Nanobody mutations against isopentenyldiphosphate isomerase

The target is isopentenyldiphosphate isomerase from Peptococcus.

Target sequence: MELWELLDAAGSPTGELHRRGDALPQGRYHAIIGVWTLHRQLKRVLITRRAPEKIICPNRWENTGGSVIAGETAPQAAARELREETGLHSTPGDLIQVATIQNGQVFANCFINYTAQPPDSIVLQAEETVDYRWVSLAEIDAIIAAGHFAEPEIIQYRTCRPFLAQALQDL

Starting nanobody, numbered sequentially: EVQLVESGGGLVQTGDSLRLSCAASGSISGYNALAWFRQAPGKQRELVARVFNSGITDYADFAKVRFTISRDTAKQTVYLQMSSLRPEDTAVYYCAVHISLKDYWGQGTQVTVSS

Backbone model:
Amino acid sequence: MELWELLDAAGSPTGELHRRGDALPQGRYHAIIGVWTLHRQLKRVLITRRAPEKIICPNRWENTGGSVIAGETAPQAAARELREETGLHSTPGDLIQVATIQNGQVFANCFINYTAQPPDSIVLQAEETVDYRWVSLAEIDAIIAAGHFAEPEIIQYRTCRPFLAQALQDL
Amino acid sequence: EVQLVESGGGLVQTGDSLRLSCAASGSISGYNALAWFRQAPGKQRELVARVFNSGITDYADFAKVRFTISRDTAKQTVYLQMSSLRPEDTAVYYCAVHISLKDYWGQGTQVTVSS
């Protein structure tokens, strides 16, 4: 059973614990993370494809994401999700937060991660993801235009895109 | 904890109609999406129909004309009305609910359409 600490409208902790999968009370929010991993040698961004069995956005491409669990900071959650979803190792302090986006009852903490691990070392989380790619920003734009990118993550991507572009140029 | 139980499956003939029902125990009042999926023997589970909390619906191509998803919020029940059934509709049909980043699945109900 996964627990979340609920936030108020300002994004401040309320001390109230909530079970994932129960409907959120009105006026309550929860934190998620999103991570854009950039490969230092390829100068490309990691995307993964959601399993066809997912109710939301089946078969769509996205970045790494997940909930902040009660007792975690957002960087800790991001490092955990990277390990779980992709097999990538990251220290929370090395993740670079570039945005916080409120969307509905969610606060999304958006990060850039850098990796030099072999590009073929990705280990997908069974039953959740079925594919991965290292892509340019132009390729992400094309995937979005074709309707193959997860819709909730498009807003995150567009907010983060200037930061991703700069980070890729600086490699 | 949400549990989903499908009913209304069975053996029918080509051209028949059938209404599947899915009852939820535990609250689903804050759902993001309600859906029906199906899985024929040897095939991947595939979306049949989905309704978002907003009321927007989404149907697989094979279902667009012949099937209708609907909901009864007061009874916490979701329905799939299937018309003009064909042998290729033979499958286990699953009810599904997405709430706050979690997917809930029923155990499935068998629909068999004879020629």

All structures and binding effects here are computed estimates that only experiments could confirm.

Problem: With the starting nanobody as the reference, what do G30->Y in CDR1 and D103->Y in CDR3 do?

Solution: The candidate comes out behind in the prediction, with no reliable pose. In the reference, G30 grazes target A23, while D103 lies against target I55 and hydrogen-bonds to its backbone. Either tyrosine could be too bulky.

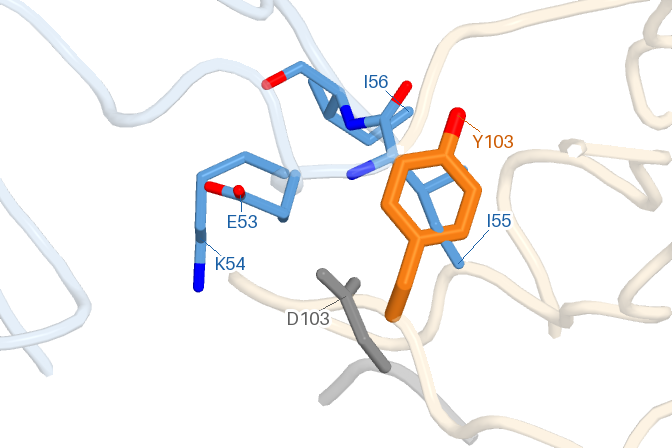
D103->Y overlaid on the reference pose near target E53 to I56, with the old side chain gray, the new orange and target residues blue. Each close-up shows one of several predicted models, with close polar atoms joined by dashes; the text goes by what most predictions agree on, which may be fewer bonds.

Problem: How does S100->W with D103->F, both in CDR3, fare?

Solution: The calculation disfavors it and cannot place it confidently. The reference's S100 touches target W4 and G21 and hydrogen-bonds to the D22 backbone. Tryptophan may crowd that spot, and phenylalanine cannot supply a side-chain hydrogen bond to target I55.

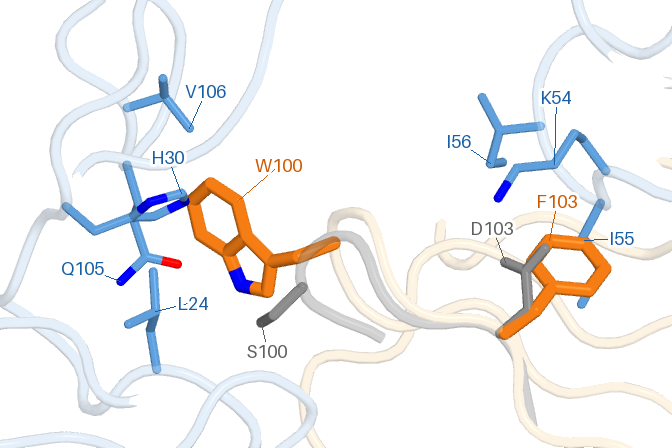
S100->W and D103->F overlaid on the reference pose near target L24, H30 and I55.

Problem: What about L101->Y with D103->E in CDR3?

Solution: Predicted affinity falls, again without a dependable pose. The original L101 rests on target W4 and H30. Glutamate keeps the charge at 103 but reaches farther, and its effect cannot be separated from tyrosine's. The reference stays.

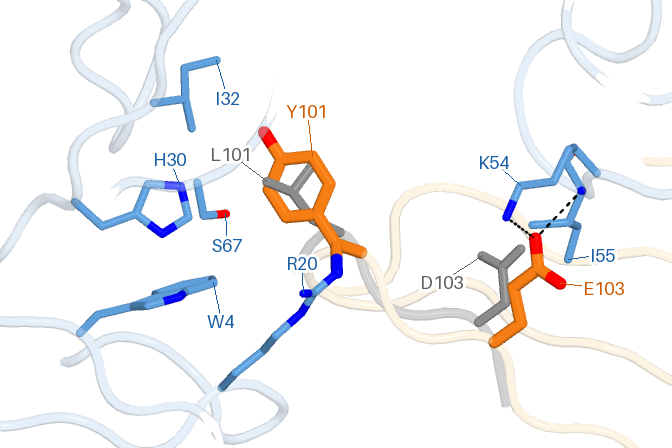
L101->Y and D103->E near target W4, R20, H30 and I55.

Problem: What follows from Y31->F, which removes a CDR1 hydroxyl?

Solution: This candidate comes out ahead in the prediction and becomes the reference. Neither ring touches the target steadily, so local contacts do not explain the gain, although framework F37 now meets target E53.

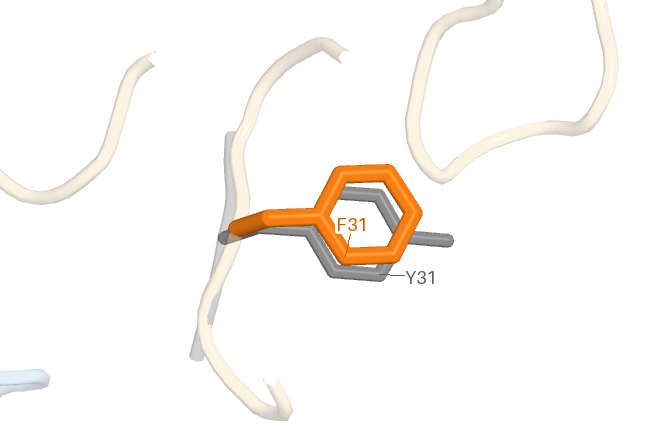
Y31->F, with no target residue close enough to be drawn.

Problem: What happens with F52->Y in CDR2 and D103->Q?

Solution: Predicted affinity rises, and both mutations enter the reference. Y52 leans on target I56, which F52 only brushed. Q103 lies along target K54 and I55 and hydrogen-bonds to the E53 and I55 backbones. Unlike aspartate, its neutral amide can donate to backbone carbonyls, which may suit this loop.

The pose also shifts. Binder S27 and S29 gain hydrogen bonds to target G21 through A23, while S100 loses its bond to target D22, and L101 its contact with target W4 and bond to R20. Neither mutation can take sole credit.

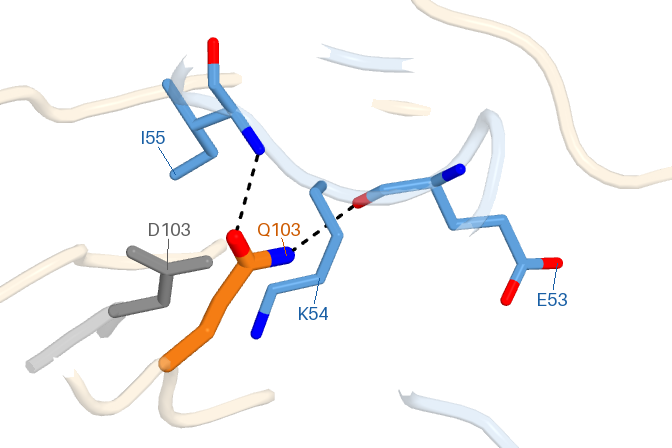
D103->Q beside target E53, K54 and I55.

Problem: How does CDR3 respond to I99->L and L101->N?

Solution: The pair is disfavored by the calculation. L99 still touches target G21 but lacks I99's backbone hydrogen bond to target R20. N101 trades leucine's packing on target I32 and G66 for a hydrogen bond to S67, perhaps a poor exchange on a nonpolar patch. Binder R45 also loses its salt bridge to target E53.

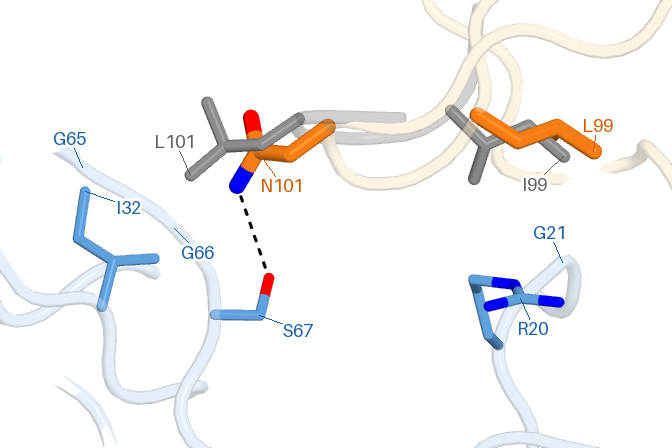
I99->L and L101->N near target R20, G21, I32 and S67.

Problem: Where do A33->V in CDR1 and Y52->F lead?

Solution: Predicted affinity falls sharply, and no trustworthy pose emerges. In the reference, A33 sits against target I55 and Y52 against target I56. Earlier designs found a pose with F52, so crowding by the branched valine is plausible but unproven.

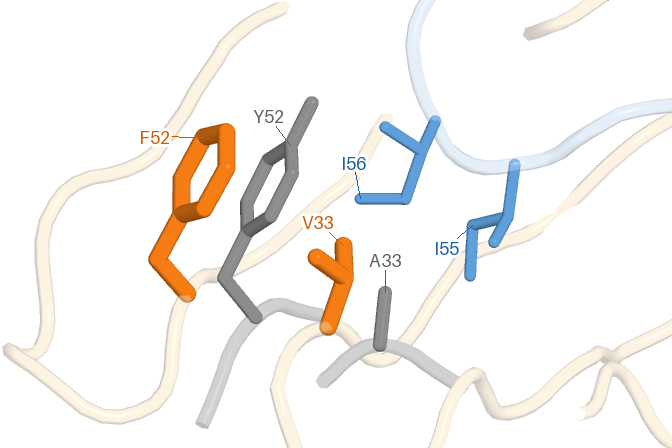
A33->V and Y52->F beside target I55 and I56.

Problem: What does L101->Y do alone?

Solution: The prediction is about level, so the reference keeps leucine. The ring covers target G65 as well as I32 and G66, and binder S100 gains a backbone hydrogen bond to target R20. Tyrosine appears to fit without a clear advantage.

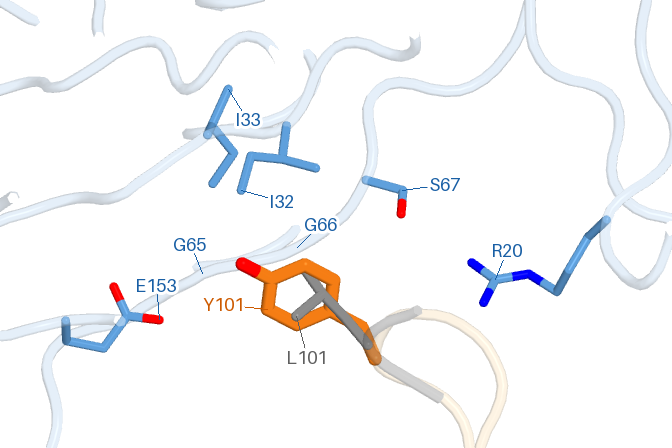
L101->Y near target I32, G65, G66 and S67.

Problem: What is the effect of I99->V with S100->F?

Solution: Predicted affinity is essentially unchanged, and neither mutation is kept. V99 touches target R20 and G21 but loses the backbone hydrogen bond to R20, which F100 now makes. The ring also extends packing from target W4 to R20 and L24, so gains and losses may cancel.

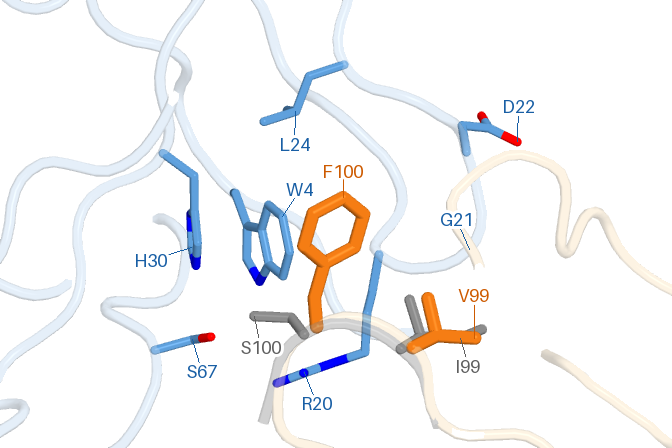
I99->V and S100->F near target W4, R20, G21 and L24.

Problem: How do S29->A in CDR1 and Q103->D compare with the reference?

Solution: They come out far behind in the prediction, with no credible pose. Alanine lacks the hydroxyl that S29 offers the target A23 backbone. Aspartate is shorter than glutamine and charged, so it may not reproduce the bonds to both target E53 and I55. Either change could be responsible.

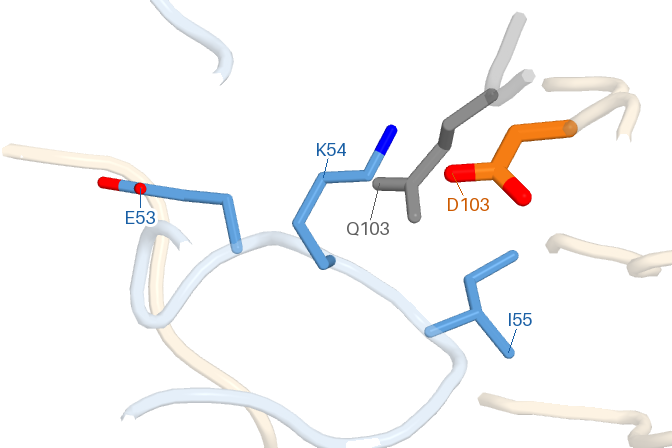
Q103->D beside target E53, K54 and I55.

Problem: What does S29->N do by itself?

Solution: The calculation disfavors it. S29 hydrogen-bonds to the target G21 and A23 backbones, whereas N29 merely grazes A23. Binder S27 and G30 lose their bonds to target D22 and G21, although L101 gains one to target R20. The larger side chain seems to unseat CDR1.

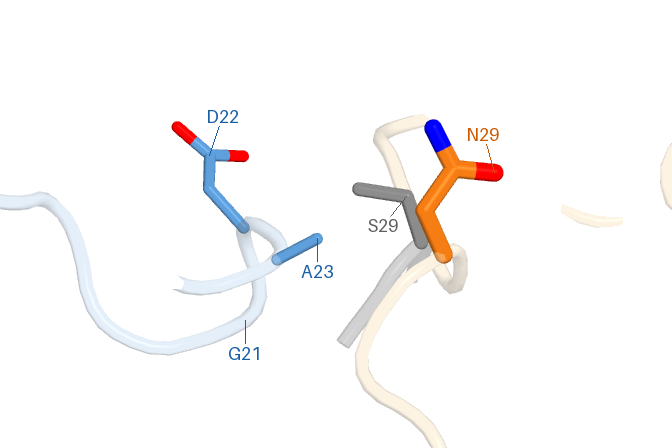
S29->N beside target G21, D22 and A23.

Problem: What results from G30->S together with L101->Y?

Solution: The calculation favors this candidate, which becomes the reference. Where G30 made a backbone-to-backbone bond with target G21, S30 bonds to that backbone through its side chain and packs on target A23. Y101 again covers target I32, G65 and G66, and binder S100 bonds to target R20.

CDR1 rearranges: S27 swaps its bond to target D22 for one to G21, F31 reaches target G21, and S29 loses both its bonds. Since L101->Y alone was level, the serine probably makes the difference, at least alongside tyrosine.

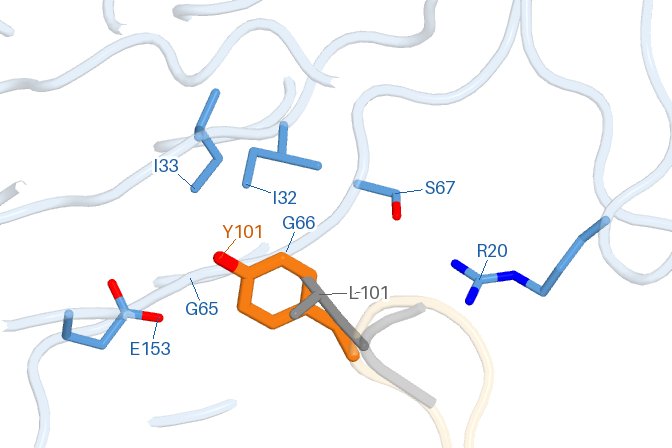
L101->Y near target I32, G65, G66 and S67.

Problem: How does CDR1 take G26->F and F31->N?

Solution: Predicted affinity drops steeply. G26 skimmed target G21, but F26 makes no lasting contact. N31 gives up the ring's packing on target G21 and only brushes A23. Binder S27, S30 and A33 lose contacts with target G21, A23 and I55, respectively, suggesting a broadly disturbed loop.

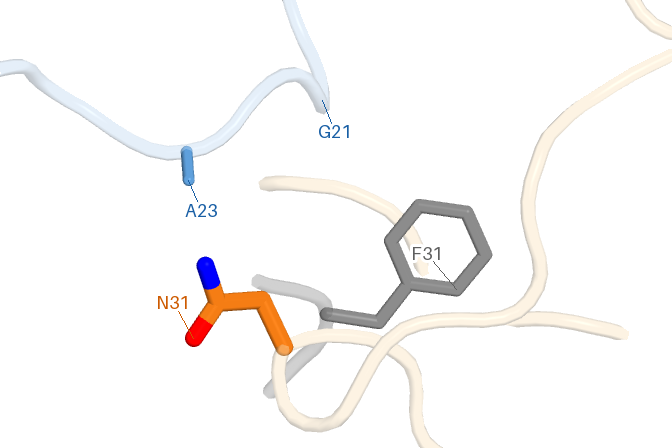
F31->N near target G21 and A23.

Problem: What comes of A33->S with I99->M?

Solution: The pair is strongly disfavored by the calculation, and its placement is uncertain. Serine adds polarity where A33 meets target I55 and I56. Methionine replaces the branched I99, which nestles against target R20 and G21, with a flexible chain. Either could weaken the fit.

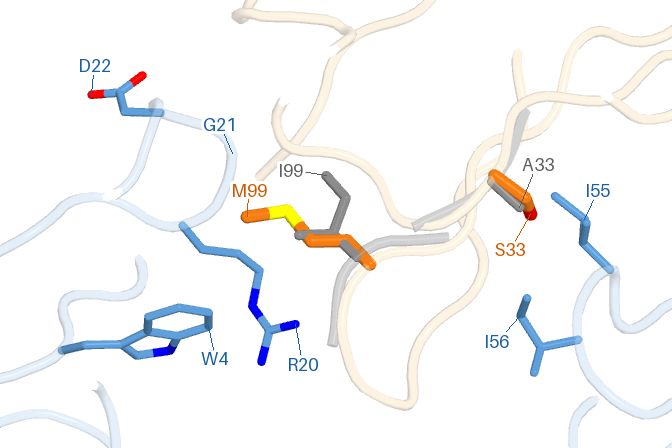
A33->S and I99->M overlaid on the reference pose near target R20, G21, I55 and I56.

Problem: What do G26->N and Y52->R do?

Solution: The candidate ends up behind in the prediction. N26 gains packing on target G21 and a hydrogen bond to D22, but R52 loses the ring's contact with target I56, a nonpolar partner probably ill suited to a charge. Binder S27 and F31 also lose their contacts with target G21, and I99 its packing on target R20.

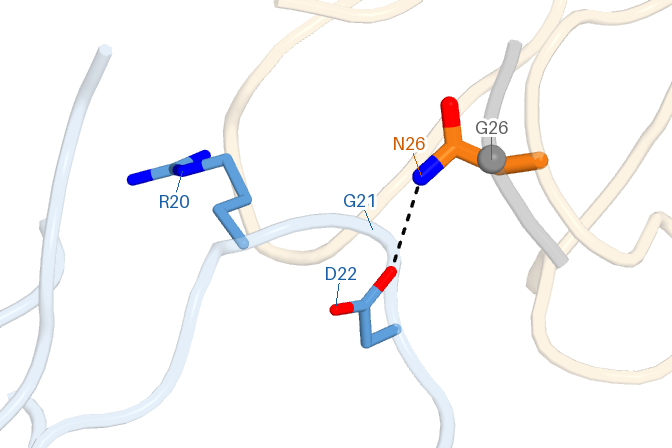
G26->N beside target R20, G21 and D22.

The best design carries G30->S, Y31->F, F52->Y, L101->Y and D103->Q. It comes out far ahead of the start in the prediction, with a moderately confident interface.

Final sequence: EVQLVESGGGLVQTGDSLRLSCAASGSISSFNALAWFRQAPGKQRELVARVYNSGITDYADFAKVRFTISRDTAKQTVYLQMSSLRPEDTAVYYCAVHISYKQYWGQGTQVTVSS

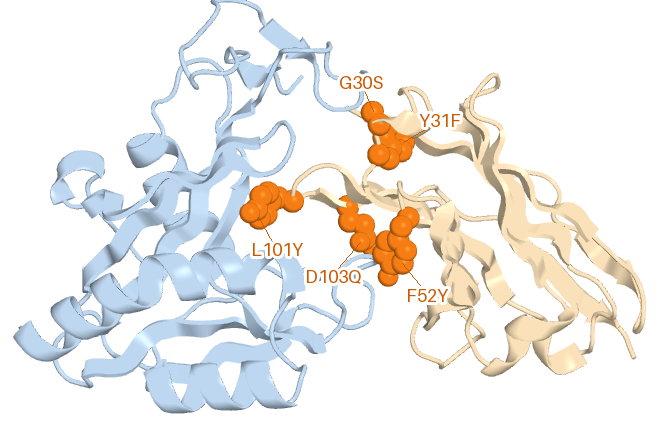
The final complex, with the target pale blue, the binder pale orange and side chains that differ from the start as orange spheres.

Against this target, the predictions favor enclosing its I55 and I56 with small binder residues (A33, A35, A96) and rings (F37, Y52, H98), while binder R50 and the neutral Q103 hydrogen-bond to that loop's backbone. Target R20 through A23 suits small polar residues at binder 27 and 30, supported by F31 and I99. Binder S100 bonds to target R20, H30 and S67, and K102 pairs with target E2. The patch at target I32, G65 and G66 accepts leucine or tyrosine at binder 101.

The predictions argue against asparagine at binder 29. More tentatively, because these were tested only in pairs, they discourage replacing G26 or A33, arginine at 52, asparagine at 31 or 101, and acidic or aromatic residues at 103.